The binder covers a patch of the probable chemoreceptor glutamine deamidase CheD where a helix, bearing both acidic and hydrophobic side chains, runs through a short loop into a strand. The binder is an antibody Fv. All structures and binding outcomes here come from computation, not measurement.

Target: MTADTLALAPIQGFEHINRYWDRQRGIQAAKLLPGDYYVTDRAELITTVLGSCVAACVYCPGTGAGGMNHFMLPHTDHARFVSPEERCLSRASRYGNFAMEFLINGVLRYGGCRRDLQVKLFGGASVVANLGGVGVSNVEFVLAYVEREGMALVSYDLGGVFPRKIVFDPRTGSVKLKNLEQLTNDTIVRRESSYQQIVNGMAPEGSVELFTG

Starting design: VH: EVQLQESGPSLVKPSQTLSLTCSVTGDSSRSNPWSWIRKFPGNKLEYMGYIFSSGKAYYHPSLKSRISITRDTSKNQYYLQLNSVTTEDTATYYCASFLGDVWGAGTTVTVSS VL: DIVLTQSPATLSVTPGDSVSLSCRASQSVSKFLHWYQQKSHESPRLLIKYATTLESGIPSRFSGSGSGTDFTLSINSVETEDFGMYFCQQSRKKPRTFGGGTKLEIK

A model of the two together, with the target as the first chain:
């Protein structure tokens, strides 16, 4: 049998997500690239590799649904002034809020309440080529978001200097993590740099096309 | 493994400023935010506040007028400053991780003339 | 501020007994209630997070239950190393607050 024997059809709205059969684990998996998110209640894993980007893994125990995103913040335009209610509406904050809101709303479409969700956070490494502190900004944003929104942060593995591979089981909320200690793999750096250029070039309100497909 | 260690004076006079340092060593993947928590005589615990590595801090409302939490990310150190102390500020001061799974050893500060 | 009331203030038991410690919140904290142990001359140690989830490395004789306003920490077959203070802490609303503690002591 070929590696293309998938038992499950693509989920509507996620047809662009790369899905494959994970032979080692005997289950299908969805692989996220920078800017992707994916939500499911099915017997499948969600995987990604993180450099300076962050991933949130959101799990709803009552429904068995969960999802993951993969994003970084665009560069912030510091000259923009907004009202106190709109302070989180800076370009970076709007983009990050959309990344989290699409994921959370996607999980809640299966039922449950926001207060029932469990969150795990990963990524935000200071890779060698990142002199602007992008990983630190991504880490600060995602932690602040979870605190501000009153969500249950179960665990996190953020910062450091190594990229990470993570494998999330949305049915159980389990995440397995491996540090990628060989920083000479420039595929991760190139992929994140390309994504960074795209998000930095977006309109000031940010674009949701990176998260919707 | 992440290790937290508090340091600072053990005795401070009333009306003075209490200044403590939290030094963070080991695996930085469990970085920020870091919290300050104190335990009074009589075993009452108070969550004083926390700080992100960006410098953004949250403070307990009852302390807001006299507390400052700051950091130096190059030294991986986090600082507590409490102004205008009274004998009621006598406590053991801890730094701790945001999720509460890692704590420093604590440092006992007595406020007395 | 959310007030957490722990009872009893002191609980005297013999090793091998099973015990339950209560924490009551002044308003709902949903599942955002955590339990800590503090032995003499030690720092607090996280036991239970989000009402029921056992922290890694904590013995299975500890368990937590409850939601909303009423929470219980249970210790099945108390061991001599379990004596000390137990605190609940909520993280549902700022400021985060602690209960007044329960002292578990040898009878």
């Amino acid at each position: 049998m070929t590696a293309d024997t998938l038992a499950l059809a693509p989920i509507q709205g996620f047809e662009h997500i790369n899905r494959y059969w994970d032979r080692q684990r005997g289950i299908q998996a969805a692989k996220l690239l920078p800017g992707d998110y994916y939500v499911t209640d099915r017997a499948e894993l969600i995987t990604t590799v993180l450099g300076s980007c962050v991933a949130a893994c959101v799990y709803c125990p009552g429904t068995g649904a969960g999802g993951m995103n993969h994003f970084m913040l665009p560069h912030t335009d510091h000259a923009r002034f907004v009202s106190p209610e709109e302070r989180c509406l800076s370009r970076a904050s709007r983009y990050g809020n959309f990344a989290m809101e699409f994921l959370i709303n996607g999980v809640l479409r299966y039922g449950g309440c926001r207060r029932d969700l469990q969150v795990k956070l990963f990524g935000g490494a200071s890779v060698v080529a990142n002199l602007g502190g992008v990983g630190v900004s991504n880490v600060e944003f995602v932690l602040a978001y979870v605190e501000r929104e009153g969500m249950a942060l179960v665990s996190y593995d953020l910062g450091g200097v190594f990229p990470r591979k993570i494998v999330f089981d949305p049915r159980t909320g389990s995440v397995k993590l491996k540090n990628l200690e060989q920083l000479t793999n420039d595929t991760i750096v190139r992929r994140e740099s390309s994504y960074q250029q795209i998000v930095n070039g977006m309109a000031p309100e940010g674009s949701v096309e990176l998260f919707t497909g | 493994e992440v290790q937290l260690q508090e340091s600072g004076p053990s005795l401070v006079k009333p009306s003075q400023t209490l200044s403590l340092t939290c030094s963070v060593t080991g695996d930085s993947s469990r970085s920020n935010p870091w919290s300050w928590i104190r335990k009074f005589p009589g075993n009452k615990l108070e969550y004083m506040g926390y700080i992100f590595s960006s410098g953004k801090a949250y403070y307990h409302p009852s302390l807001k007028s006299r507390i400052s939490i700051t950091r130096d990310t190059s030294k991986n150190q986090y600082y507590l400053q409490l102004n205008s102390v009274t004998t009621e500020d006598t406590a053991t001061y801890y730094c701790a991780s945001f999720l509460g799974d890692v704590w420093g050893a604590g440092t006992t500060v007595t406020v007395s003339s | 501020d959310i007030v957490l009331t722990q009872s009893p203030a002191t609980l005297s038991v013999t090793p091998g007994d099973s015990v339950s410690l209560s924490c009551r919140a002044s308003q709902s904290v949903s599942k955002f209630l955590h339990w800590y142990q503090q032995k003499s001359h030690e720092s607090p140690r996280l036991l239970i997070k989000y009402a029921t989830t056992l922290e890694s490395g904590i013995p299975s004789r500890f368990s937590g239950s409850g939601s909303g306003t009423d929470f219980t920490l249970s210790i099945n077959s108390v061991e001599t190393e379990d004596f000390g203070m137990y605190f609940c802490q909520q993280s549902r609303k700022k400021p985060r607050t602690f209960g007044g503690g329960t002292k578990l002591e040898i009878k």

Binder residues are marked HC (heavy chain) or LC (light chain), and unmarked residues are the target's. Numbering is sequential along each chain, not by an antibody scheme.

The first candidate is LC K94M in CDR-L3, where the lysine only grazes E147 on the helix. Computed against the starting design, it is strongly negative for binding. No reliable pose emerges. Methionine keeps the length but drops the charge, so attraction to E147 may matter even with little direct contact.

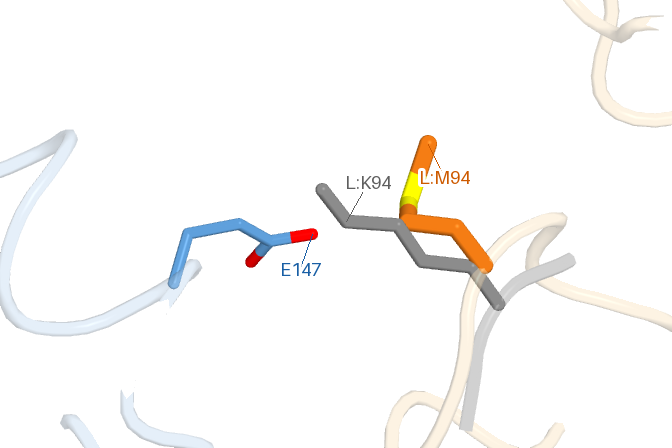
LC K94M beside E147, with the old side chain gray, the new one orange and the target's residues blue. Here and below, any dashes link polar atoms that lie close in one sampled model; the text goes by what most predictions agree on, which may be fewer bonds.

HC F52H changes a CDR-H2 phenylalanine that lies against E140 and L143. Predicted affinity is greatly diminished, and the binder cannot be placed with confidence. The smaller, more polar histidine is probably a poor cover for the hydrophobic L143.

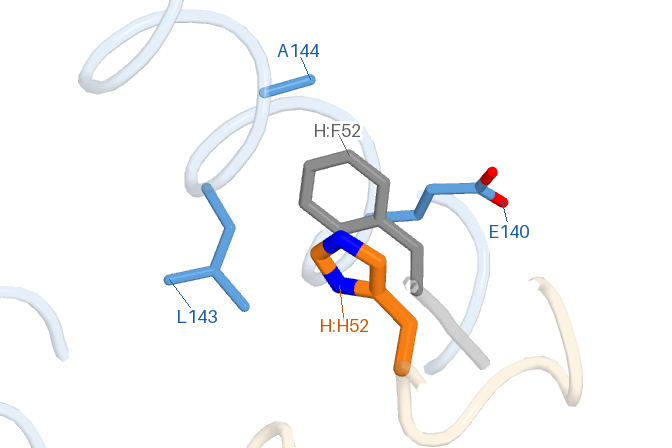
HC F52H with E140, L143 and A144.

Also in CDR-H2, HC Y50W replaces a tyrosine that hydrogen-bonds to E147. With this edit, the predicted verdict is severe impairment. There is no dependable pose to inspect, but tryptophan lacks the hydroxyl, and its larger ring may not fit.

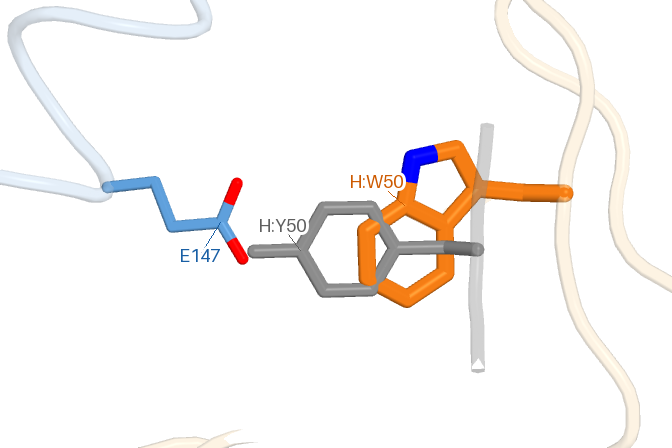
HC Y50W with E147.

LC R92V edits a CDR-L3 arginine that just brushes G150 in the loop. Following it, the target is expected to be bound far worse, and the pose becomes uncertain. So faint a contact does not explain this, though the lost charge or an altered CDR shape might.

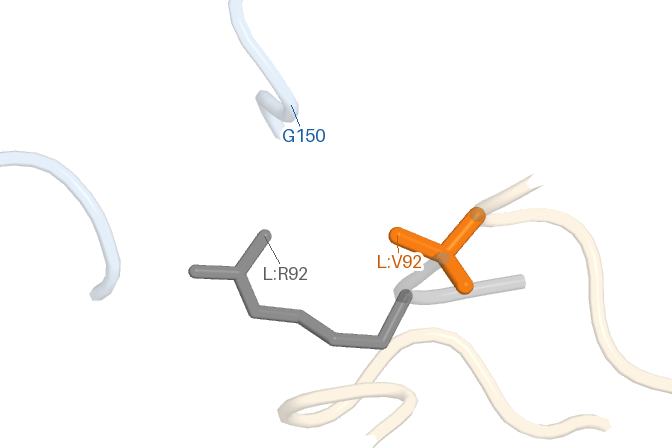
LC R92V with G150.

HC S53M lengthens a CDR-H2 serine that hardly reaches V136. In the prediction, it appears to improve binding. The methionine settles against V136, probably burying hydrophobic surface that serine leaves open. This becomes the best design so far.

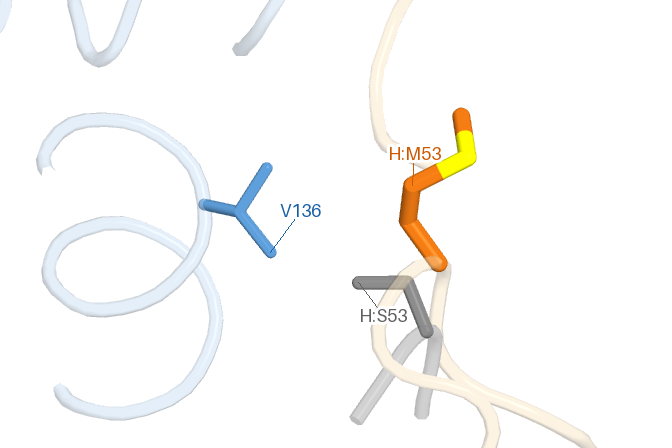
HC S53M with V136.

HC S31G removes a CDR-H1 side chain in marginal contact with Y156 on the strand. This variant's predicted affinity is higher than that of the best design so far, and it is carried forward with HC S53M. The glycine is equally marginal, and HC P33 loses contact with L143, so the contacts do not explain the gain. Glycine may let the loop adopt a more suitable shape.

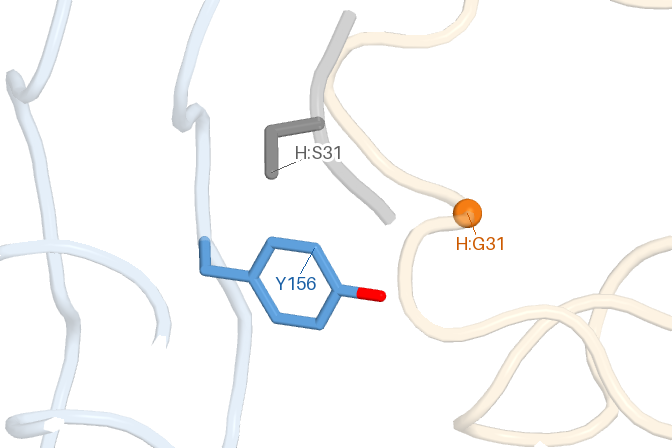
HC S31G with Y156, the old binder laid onto the new pose.

HC S29I alters a CDR-H1 serine that rests against D157 and shares a backbone-to-backbone hydrogen bond with L158. The computed result is strongly negative for binding, with no trustworthy pose. A branched, nonpolar side chain may crowd the backbone pairing while offering the aspartate no polar partner.

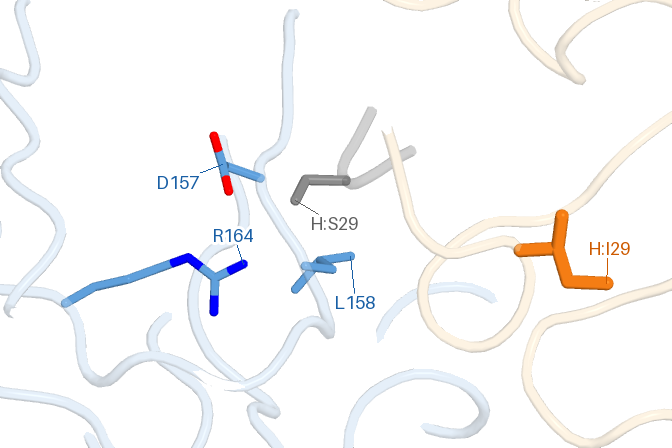
HC S29I with D157, L158 and R164, the variant laid onto the earlier design's pose.

LC F32Y adds a hydroxyl to a CDR-L1 ring lying across G150, M151 and A152. Predicted affinity is diminished. The tyrosine keeps those contacts and adds a hydrogen bond to the G150 backbone, so the loss has no visible cause. Perhaps the bond does not repay the cost of stripping water from the hydroxyl.

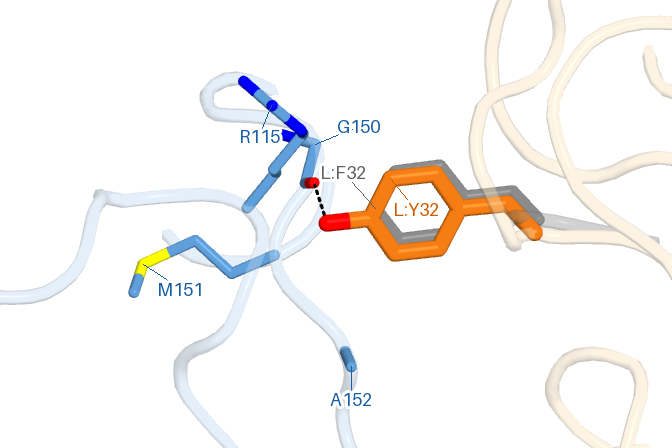
LC F32Y with R115, G150, M151 and A152.

HC S29T adds a methyl group to the serine that meets D157 and the L158 backbone. If it is introduced, binding is predicted to be impaired. Threonine keeps the backbone bond and lies against both residues, but HC Y50 loses its hydrogen bond to E147. Like isoleucine, threonine branches next to the backbone, which may shift the binder.

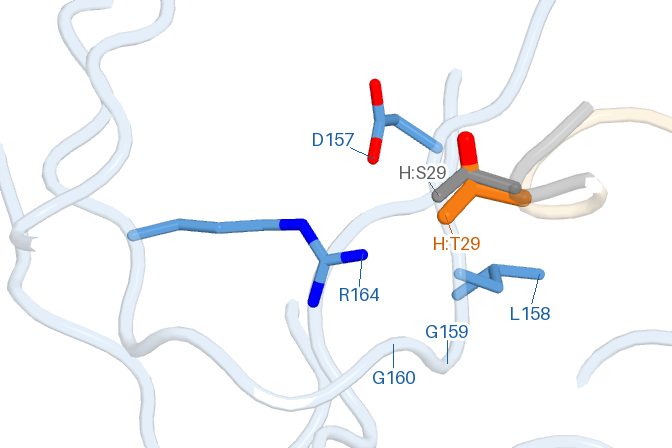
HC S29T with D157, L158, G159, G160 and R164.

HC K56S shortens a CDR-H2 lysine that lies along E140 and forms a salt bridge with it. Afterward, the target is expected to be bound about as well as by the best design so far, which keeps its lysine. Serine hydrogen-bonds to E140, and HC F98 gains contact with L153. These may offset the lost salt bridge.

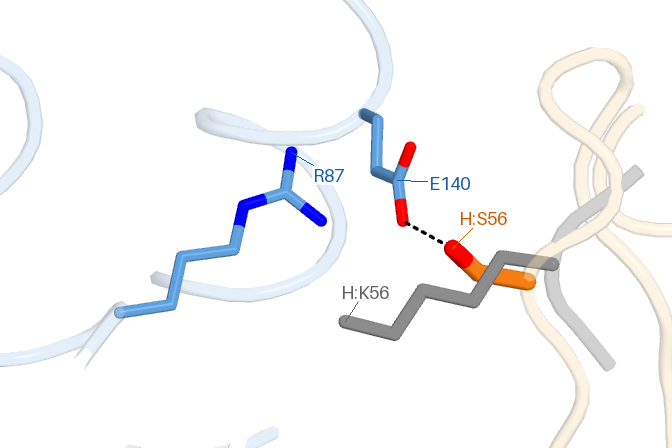
HC K56S with R87 and E140.

HC G31W puts a large ring where glycine skims Y156. In the model, it appears to impair binding. Tryptophan makes little more contact with Y156, while the backbone bond from HC S29 to L158 and the bond from HC R30 to Y156 disappear. HC R30 gains contact with D157, HC P33 returns to L143, and HC D27 moves away from the like-charged D157, but evidently this is not enough. Bulk here probably distorts the loop's fit to the strand.

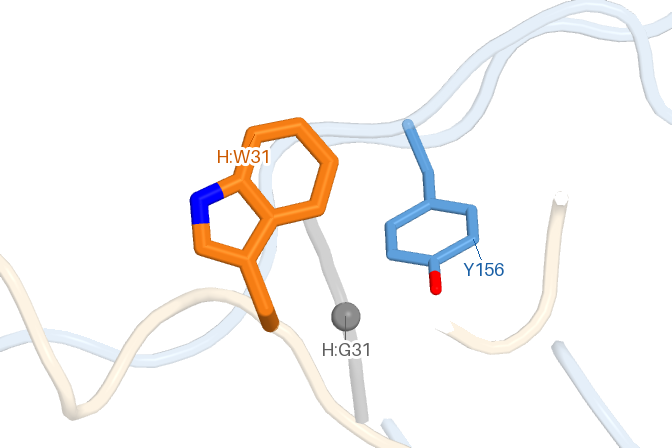
HC G31W with Y156.

HC S29N places an amide where serine touches D157 and pairs with the L158 backbone. This variant has higher predicted affinity than the best design so far and takes its place. Asparagine preserves the backbone bond, lies against D157 and L158, and adds hydrogen bonds to D157 and the G160 backbone. HC R30 also gains contact with D157. The amide seems to reach polar partners without the crowding of an early branch.

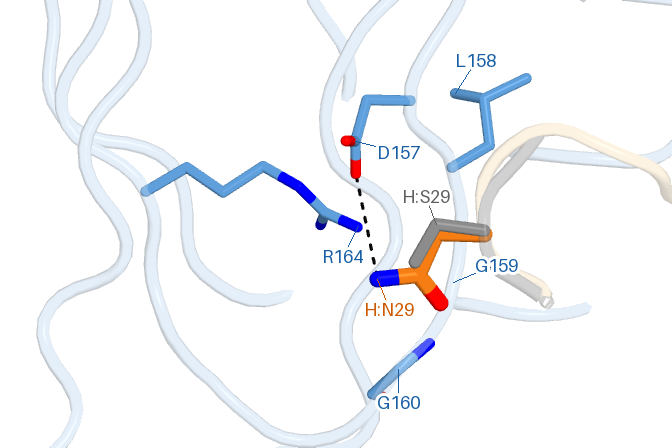
HC S29N with D157, L158, G159, G160 and R164.

HC N29Y exchanges that asparagine, bonded to D157, L158 and G160, for an aromatic residue. The computed outcome is negative for binding. Tyrosine rests against G159 and G160 but keeps none of the hydrogen bonds, probably because it is too large to sit close to the strand.

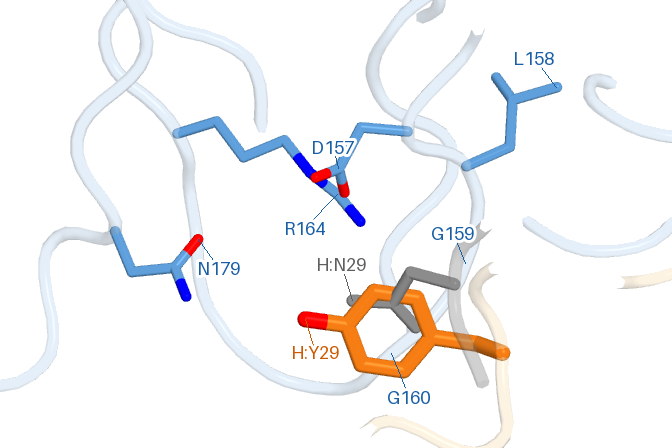
HC N29Y with D157, L158, G159, G160, R164 and N179.

HC L99N changes a CDR-H3 leucine nestled against L153 and Y156 to a polar residue of similar size. Predicted affinity is diminished. Asparagine hydrogen-bonds to the L153 backbone but gives up the hydrophobic contacts. Elsewhere, HC K56 loses packing with E140, LC F32 with A152, and LC K94 with E147, suggesting that the leucine helps seat the whole interface.

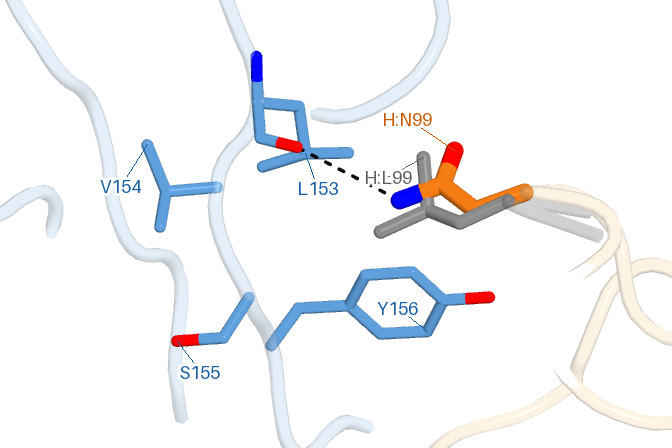
HC L99N with L153, V154, S155 and Y156.

The best design overall combines HC S53M, HC S31G and HC S29N. It is predicted to bind far better than the starting design, and its modelled interface is confident.

Final design: VH: EVQLQESGPSLVKPSQTLSLTCSVTGDSNRGNPWSWIRKFPGNKLEYMGYIFMSGKAYYHPSLKSRISITRDTSKNQYYLQLNSVTTEDTATYYCASFLGDVWGAGTTVTVSS VL: DIVLTQSPATLSVTPGDSVSLSCRASQSVSKFLHWYQQKSHESPRLLIKYATTLESGIPSRFSGSGSGTDFTLSINSVETEDFGMYFCQQSRKKPRTFGGGTKLEIK

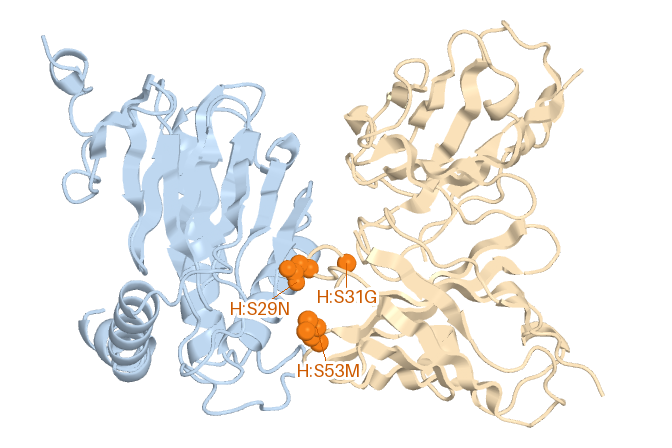
The final complex, with the target pale blue, the binder pale orange and the side chains that differ from the start as orange spheres.

Along the strand, the predictions favor a close, hydrogen-bonded fit of CDR-H1, from HC N29 through HC N32, to Y156, D157 and L158. Asparagine serves best among the residues tried at HC 29, and glycine at HC 31. Branched or bulky residues at HC 29 and tryptophan at HC 31 are disfavored.

On the helix, they favor polar and positive partners for the acids. E147 takes a hydrogen bond from HC Y50 and salt bridges from LC K94 and LC R96. E140 pairs with HC S54 and HC K56, though serine does about as well as that lysine. LC R92 is worth keeping despite its faint contact.

The hydrophobic surface calls for nonpolar cover: HC F52 on L143, HC L99 on L153 and Y156, and LC F32 on the loop from G150 to A152. Methionine is favored at HC 53, although its contact with V136 is not evident in the final model. Avoid making HC F52, HC L99 or LC F32 more polar. At the latter two, predicted binding falls even when the edit brings a new hydrogen bond.